The target is a sulfurtransferase TusA family protein from Moraxellaceae.

Target sequence: MIFEIDTSGLHCPMPLLKLKMTLRQQADQADDVHIRLISTDPMSQQDIKRYCDIADLVCIQHPNDDKQNKFIFDIHKK

Starting binder sequence: NKKKKLREKQEKLLESLSKLSLEEAERVFRKAFNEMSDEEKKEFKNFIEKSDLKDMPSDLRIFIVDVLVQ

Structure prediction before any mutation:
């Protein structure tokens, strides 16, 4: 199941906060939960990547379009 | 008024955390948050939503989120 979280326009730490809220809400049913997170905040990139590393989550970031400042992550459990 | 004083308190809390080492900031924020009423916690989340914490170290931002989501 894919959950898309669009955090466009939000500043750090809000993209990370919304990611963590979604993961908590799905904890009981999250065996195959896949999150697609969209952010336009450059500072949130390091927060999301660092958190996924801490939480042992797979985090795949799509290639950036340098002119759009748009960051897309696919996140799921290992 | 009450709303202005609350915002000033929230702003001062974040400012003080940014001046501390990570270990000290974690202790201070966890105590302050645990002392908040449920309504104060809701208001603090709203305040964070309207804020930009770009100047704060990433590990501190992650810690703040951990506390807010607990």
């Amino acid at each position: 199941m894919i959950f898309e979280i669009d955090t466009s326009g939000l500043h750090c730490p809000m993209p990370l906060l919304k990611l963590k809220m979604t993961l908590r809400q799905q904890a009981d049913q999250a065996d195959d939960v896949h999150i697609r997170l969209i952010s336009t905040d450059p500072m949130s990139q390091q927060d999301i990547k660092r958190y996924c590393d801490i939480a042992d989550l797979v985090c795949i970031q799509h290639p950036n379009d340098d002119k759009q400042n748009k960051f897309i992550f696919d996140i799921h459990k290992k | 008024n009450k709303k202005k004083k609350l915002r000033e308190k929230q702003e001062k809390l974040l400012e003080s955390l940014s001046k501390l080492s990570l270990e000290e900031a974690e202790r201070v924020f966890r105590k302050a948050f645990n002392e908040m009423s449920d309504e104060e916690k809701k208001e603090f989340k709203n305040f964070i939503e309207k804020s930009d914490l770009k100047d704060m170290p990433s590990d501190l931002r992650i810690f703040i989120v951990d506390v807010l989501v607990q």

Every structure and effect reported here comes from a computed model of the interface, with nothing measured.

## Variant 1

The binder mutations p.Arg61Tyr/p.Val65Phe/p.Asp66Arg/p.Gln70Asp are predicted to weaken binding greatly relative to the starting design, which remains the reference. The variant cannot be placed reliably on the target. In the reference, helix 4 forms salt bridges from Arg61 to target Asp47 and from Asp66 to target Lys20, while Val65 nestles among target Pro13, Leu16, Leu17 and Lys20. Losing these charge pairs and crowding the valine site could each contribute.

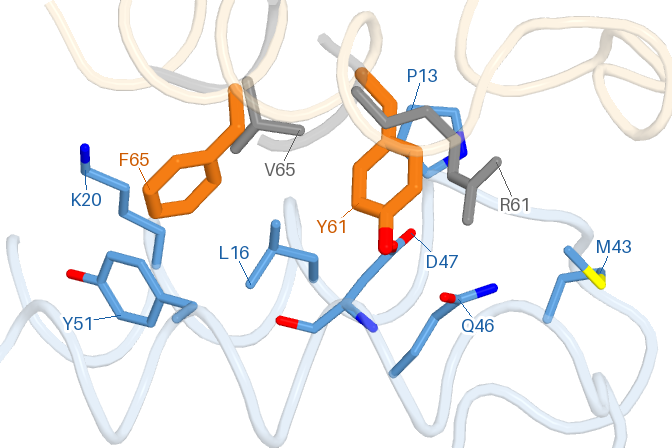
Binder p.Val65Phe/p.Arg61Tyr laid onto the reference pose near target Pro13, Leu16, Lys20 and Asp47, with old side chains gray, new ones orange and target residues blue. These views use one predicted model apiece and draw its polar contacts as dashes; the text goes by what most predictions agree on, which may be fewer bonds.

## Variant 2

With p.Lys54Ser/p.Asp59Glu/p.Arg61Lys/p.Ile62Leu, the modelled interaction gets much weaker. Glu59 keeps the salt bridge to target Arg50, Leu62 still meets target Leu16, Arg50 and Tyr51, and Ser54 settles against target Met43. Lys61 pairs with target Asp47 but loses arginine's contact with Pro13 and its hydrogen bond to the Met43 backbone. Charge alone may therefore be insufficient at position 61, although that mutation is not isolated.

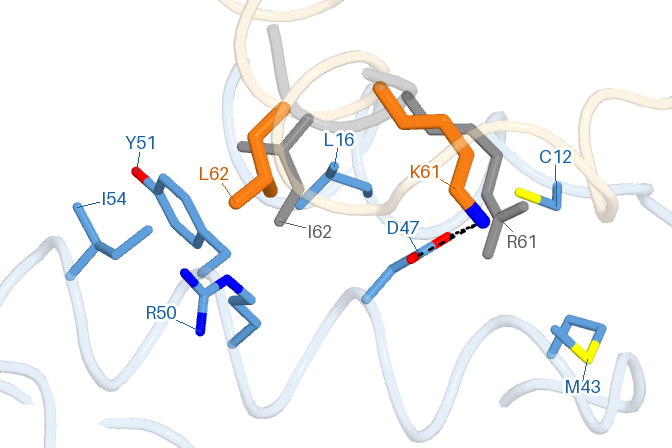
Binder p.Arg61Lys/p.Ile62Leu with target Cys12, Leu16, Met43, Asp47, Arg50 and Tyr51.

## Variant 3

The combination p.Asp59Gln/p.Arg61Tyr/p.Val65Tyr/p.Val69Glu is strongly disfavored by the calculation, and no dependable complex emerges. It removes the charges that pair with target Arg50 and Asp47 and puts a large ring at position 65. It also introduces a carboxylate where Val69, just beyond helix 4, offers a nonpolar surface to target Lys20, Met21 and Arg24.

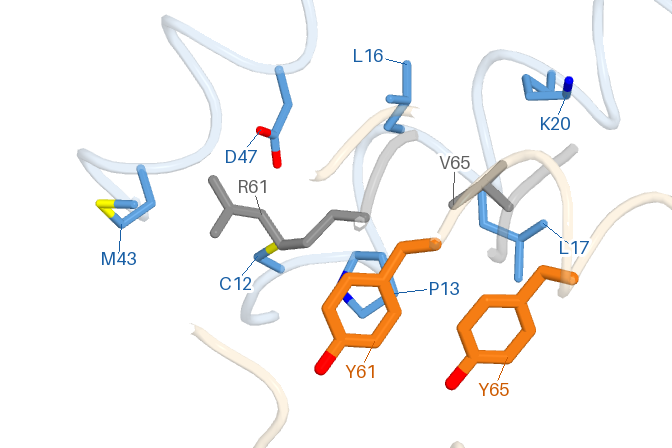
Binder p.Arg61Tyr/p.Val65Tyr with target Pro13, Leu16, Leu17, Lys20 and Asp47.

## Variant 4

On its own, p.Ser58Val leaves predicted binding about the same, and the reference is kept. In helix 4, Ser58 touches target Gln46 and hydrogen bonds to Asp47. Valine gives up that bond but lies against both residues and Arg50, and binder Arg61 gains a hydrogen bond to target Gln46. The exchanges plausibly offset one another, suggesting that the hydroxyl is dispensable.

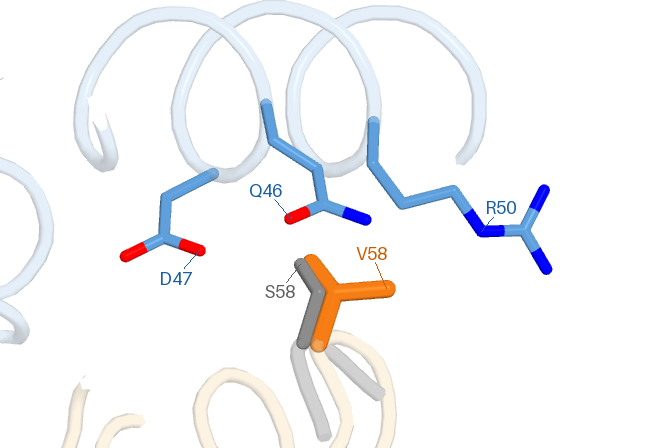
Binder p.Ser58Val with target Gln46, Asp47 and Arg50.

## Variant 5

Introducing p.Glu49Tyr/p.Leu53Glu/p.Arg61Gln/p.Ile62Gly is predicted to impair binding severely, leaving the binder's position uncertain. In the reference, Glu49 of helix 3 contacts target Met14, and Leu53 in the following loop covers target Cys12 and Pro13. A charge at 53 may suit that nonpolar patch poorly. Glutamine cannot form the salt bridge at 61, and glycine removes the side chain at 62 and may loosen helix 4.

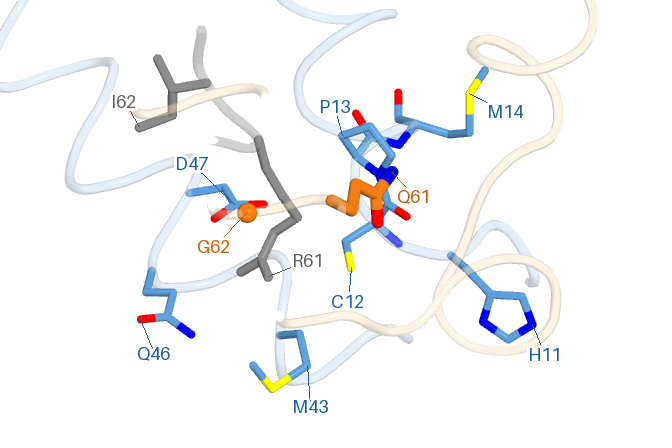
Binder p.Arg61Gln/p.Ile62Gly laid onto the reference pose near target Cys12, Pro13, Met43 and Asp47.

## Variant 6

For p.Leu53Phe/p.Arg61Phe/p.Val65Arg/p.Gln70Arg, the modelled interaction becomes far weaker. No trustworthy arrangement is found, so explanations rest on the reference contacts. Phenylalanine at 61 offers target Asp47 no polar partner, and arginine at 65 brings a long, charged side chain to a largely hydrophobic site beside target Lys20.

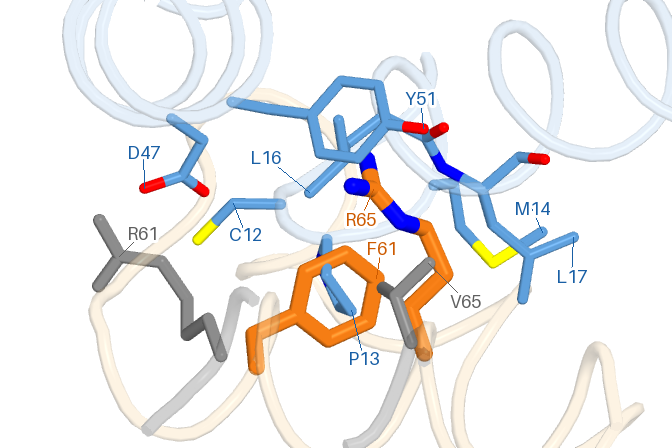
Binder p.Arg61Phe/p.Val65Arg laid onto the reference pose near target Pro13, Leu16, Leu17 and Asp47.

## Variant 7

The set p.Glu49Asp/p.Ser51Phe/p.Ser58Gln/p.Asp66His is predicted to weaken binding. Gln58 hydrogen bonds to target Asp47 and the Gln46 backbone, His66 replaces the salt bridge to target Lys20 with a hydrogen bond, and Asp49 still reaches target Met14. The loop after helix 3, however, loses its hold: Phe51 lacks serine's faint contact, Asp52 leaves target His11, and Leu53 loses both packing and its backbone hydrogen bond with target Cys12. These losses may outweigh the new contacts.

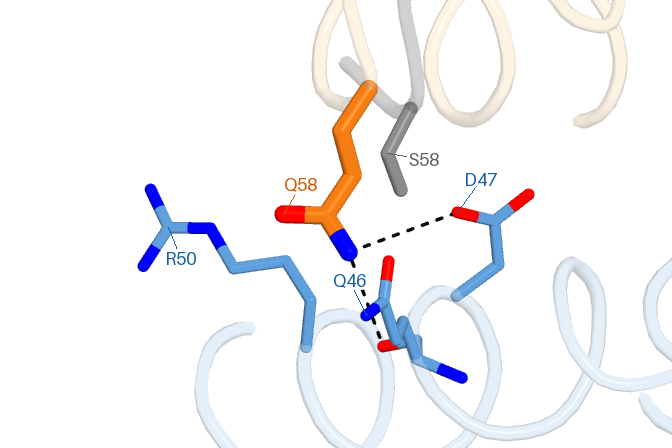
Binder p.Ser58Gln with target Gln46, Asp47 and Arg50.

## Variant 8

The single mutation p.Leu68Met makes no appreciable difference to predicted binding and is not retained. At the end of helix 4, both leucine and methionine rest against target Leu17. This contact appears to accept either similarly sized nonpolar side chain.

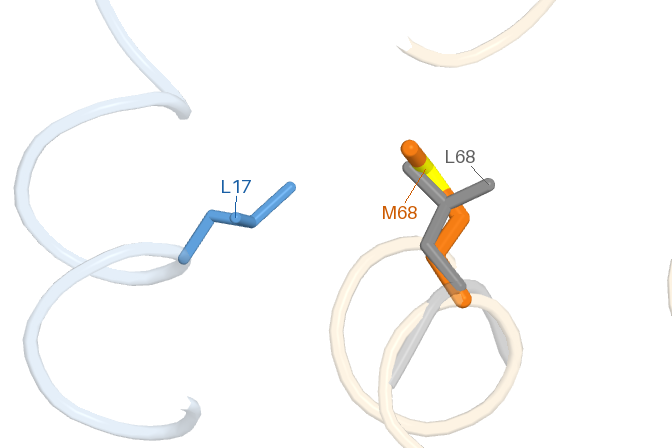
Binder p.Leu68Met with target Leu17.

## Variant 9

Together, p.Arg7Lys/p.Glu49Asp/p.Ser51Met/p.Val65Ile are heavily disfavored by the calculation. Position 7 lies away from the target, Asp49 and Ile65 keep their predecessors' partners, and Met51 only grazes target Cys12. As in variant 7, binder Asp52 and Leu53 disengage from target His11 and Cys12. Both variants shorten residue 49 and enlarge residue 51, so either change might disturb the loop.

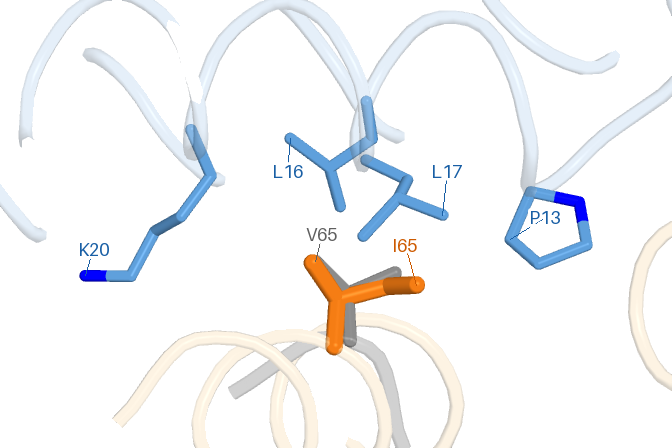
Binder p.Val65Ile with target Pro13, Leu16, Leu17 and Lys20.

## Variant 10

The loop mutation p.Asp52Thr is predicted to impair binding. Threonine touches target His11 as aspartate does, but neighboring Leu53 no longer sits against target Cys12. Because this mutation stands alone, it shows a preference for aspartate over threonine here, perhaps because the branched side chain alters the loop's shape.

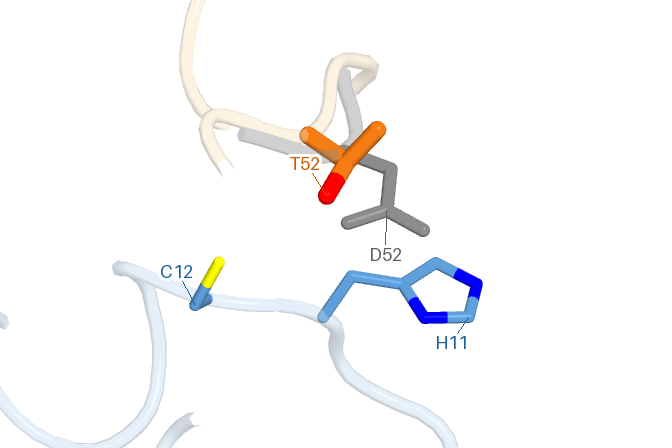
Binder p.Asp52Thr with target His11 and Cys12.

## Variant 11

The modelled interaction weakens sharply with p.Ile48Phe/p.Leu53Met/p.Asp66Phe/p.Val69His, and the docking is too uncertain to yield contacts. In the reference, Ile48 of helix 3 and Leu53 both lean on target Pro13, and their replacements may fit it less well. Phenylalanine at 66 cannot hydrogen bond to target Lys20, while histidine adds bulk and polarity at 69.

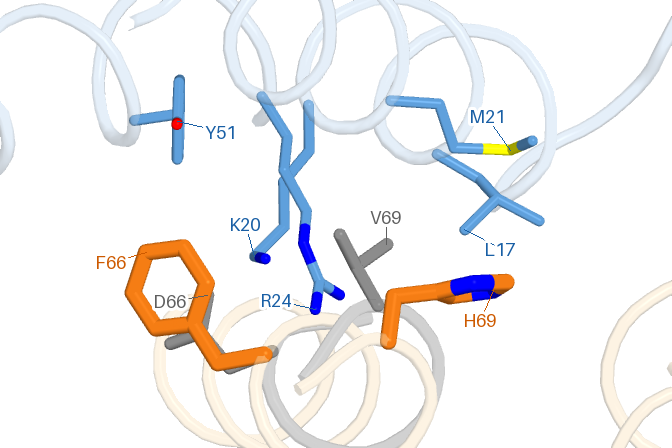
Binder p.Val69His/p.Asp66Phe with target Leu17, Lys20, Met21 and Arg24.

## Variant 12

By itself, p.Leu53Trp is predicted to weaken binding. Tryptophan retains contact with target Pro13 but loses leucine's packing and backbone hydrogen bond with Cys12. Binder Ile48 shifts from target Pro13 to Met14, and Leu68 parts from target Leu17. The indole ring seems too large to let the binder seat as before.

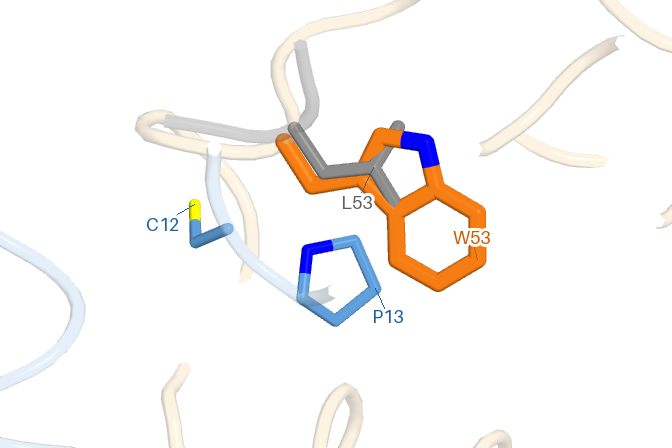
Binder p.Leu53Trp with target Cys12 and Pro13.

## Variant 13

Combining p.Glu49Arg/p.Ser58Ala/p.Arg61Lys/p.Asp66Ala greatly impairs predicted binding. Arg49 still meets target Met14, but Ala58 cannot hydrogen bond to target Asp47, and Ala66 hardly reaches target Lys20. Lys61 keeps the Asp47 salt bridge without arginine's contacts to target Cys12, Pro13 and Met43. Binder Leu53 and Leu68 also lose packing, so the cost may be spread across the interface.

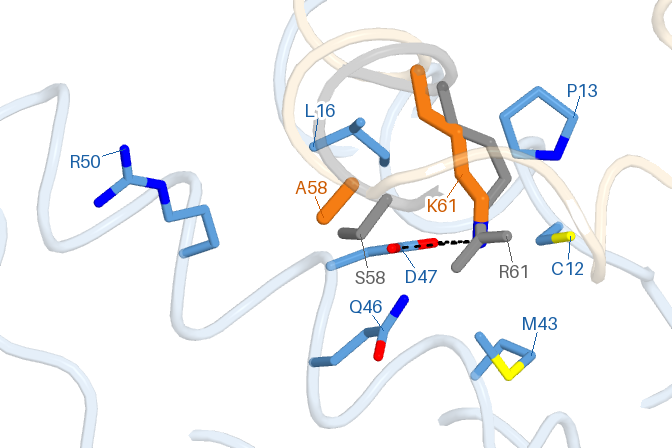
Binder p.Arg61Lys/p.Ser58Ala with target Cys12, Pro13, Gln46, Asp47 and Arg50.

## Variant 14

The calculation strongly disfavors p.Ile48Tyr/p.Asp52His/p.Arg61Thr/p.Ile62Asp and gives no credible binding mode. Threonine lacks the length and charge with which Arg61 engages target Asp47. Aspartate puts a charge where Ile62 lies among target Leu16, Arg50 and Tyr51, probably at a desolvation cost. The mutations at 48 and 52 also alter contacts with target Pro13 and His11, so no single cause can be assigned.

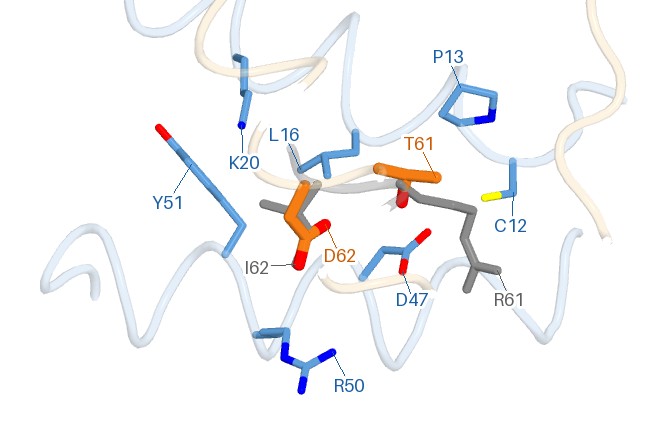
Binder p.Ile62Asp/p.Arg61Thr with target Pro13, Leu16, Asp47, Arg50 and Tyr51.

## Variant 15

The mutation p.Leu60Met is predicted to strengthen binding, and this variant becomes the reference. Position 60 lies in helix 4, but neither side chain makes lasting contact with the target, so the contacts do not explain the gain. An indirect effect on the helix is possible.

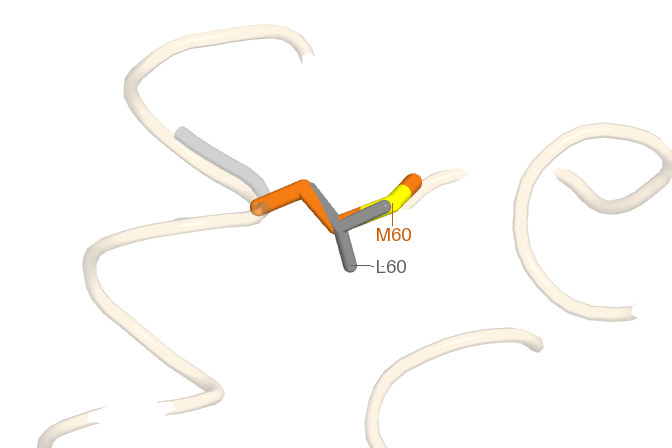
Binder p.Leu60Met, with no target residue near enough to be drawn.

## Variant 16

Added to the Met60 reference, p.Ile48Val/p.Ser58Glu/p.Val65Ala/p.Val69Leu make the modelled interaction much weaker. Val48 keeps target Pro13 and Leu69 gains target Leu17, but Ala65 no longer reaches target Pro13 or Lys20, and Glu58 brings a like charge near target Asp47. Binder Leu53 and Gln70 lose backbone hydrogen bonds to target Cys12 and Arg24. An underfilled site at 65 and repulsion at 58 are plausible contributors.

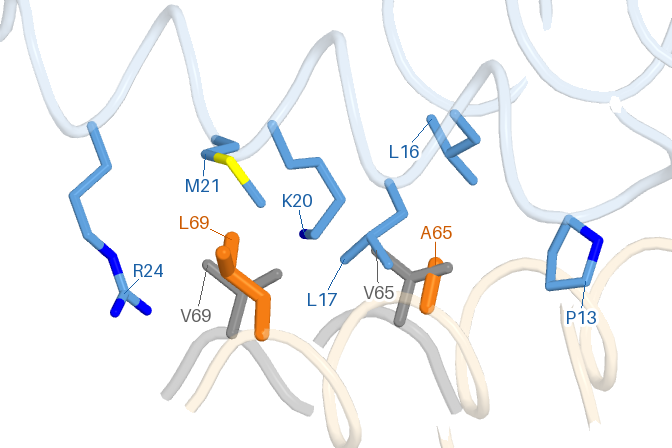
Binder p.Val69Leu/p.Val65Ala with target Pro13, Leu16, Leu17, Lys20, Met21 and Arg24.

## Variant 17

The set p.Ile48Met/p.Glu49Met/p.Val65Leu/p.Asp66Glu is predicted to weaken binding drastically, with no well-defined complex. Three of these mutations are chemically conservative, but they change shape or reach beside target Pro13, Leu16, Leu17 and Lys20; the fourth removes a charge beside target Met14. Valine's compact shape may matter at 65, though its effect cannot be separated from the rest.

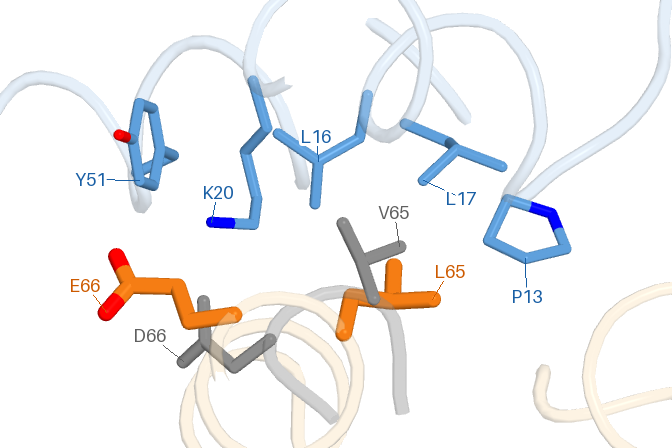
Binder p.Val65Leu/p.Asp66Glu with target Pro13, Leu16, Leu17 and Lys20.

## Variant 18

The combination p.Lys45Tyr/p.Ser58Thr/p.Asp59Glu/p.Asp66Asn is favored by the calculation and joins Met60 in the new reference. Thr58 hydrogen bonds to target Gln46 instead of Asp47 and lies against Asp47 and Arg50. The longer Glu59 adds packing to the salt bridge with target Arg50, Asn66 holds target Lys20 by a neutral hydrogen bond, and Tyr45 makes no persistent target contact. Binder Arg61 gains packing with target Met43, while Val69 reaches target Leu17 and moves its backbone hydrogen bond from Arg24 to Lys20. A closer fit along helix 4 may explain the gain, but no single mutation can be credited.

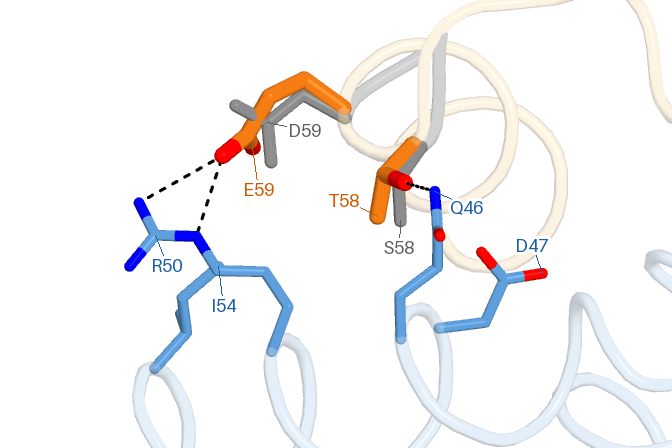
Binder p.Ser58Thr/p.Asp59Glu with target Gln46, Asp47, Arg50 and Ile54.

## Variant 19

Applying p.Glu26Lys/p.Ile48Met/p.Lys54Ser/p.Asn66Asp is predicted to impair binding, so the reference stands. Lys26 is off the interface, and Met48 and Ser54 keep the previous contacts. Asp66 restores the salt bridge to target Lys20, and binder Glu49 gains one to target Lys18. However, Arg61 loses its packing with target Met43 and Val69 its backbone bond to target Lys20, suggesting that added charge pairs need not compensate for a looser fit.

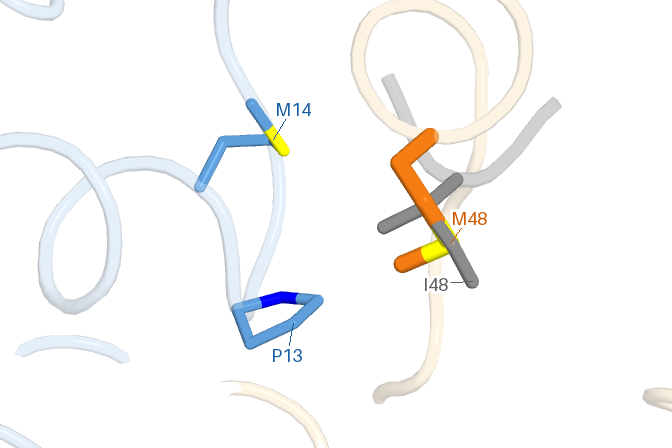
Binder p.Ile48Met with target Pro13 and Met14.

## Final design and target preferences

The best design is variant 18, which carries p.Lys45Tyr/p.Ser58Thr/p.Asp59Glu/p.Leu60Met/p.Asp66Asn relative to the start. It has a confidently modelled interface and is predicted to bind more strongly than the starting design.

Final binder sequence: NKKKKLREKQEKLLESLSKLSLEEAERVFRKAFNEMSDEEKKEFYNFIEKSDLKDMPTEMRIFIVNVLVQ

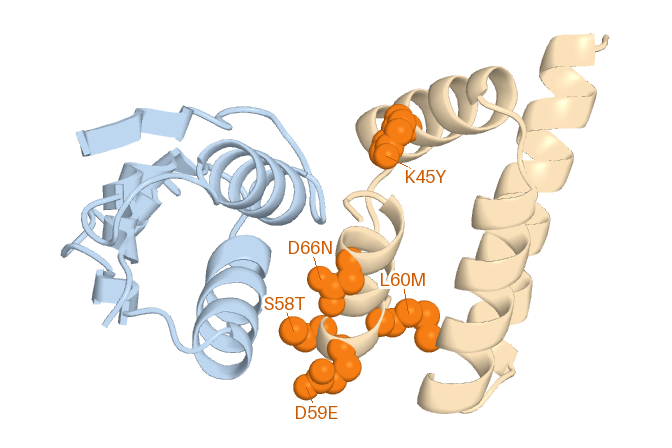
The final complex, with the target pale blue, the binder pale orange and side chains that differ from the start as orange spheres.

The predictions favor a helix 4 that presents compact aliphatic side chains, Ile62, Val65 and Leu68, followed by Val69, to the target surface around Pro13, Leu16, Leu17, Met21 and Tyr51. Beside them, Arg61 pairs with target Asp47 while touching Cys12, Pro13 and Met43. Every variant altering position 61, 62 or 65 is strongly disfavored, although none tests these positions singly.

Around this core, the calculation favors a combination of a small residue such as threonine at 58, an acid at 59 for target Arg50, and a hydrogen bond acceptor at 66 for target Lys20. Methionine is preferred to leucine at 60 without a visible contact to account for it.

On the other side, the predictions favor keeping Ile48 and Glu49 against target Pro13 and Met14, and the Asp52–Leu53 loop against target His11, Cys12 and Pro13. They argue against threonine at 52, tryptophan at 53 and other changes that pull this loop from Cys12. More tentatively, they discourage bulky or charged side chains at 62 and 65, an acid at 58, and any replacement of Arg61, even by lysine.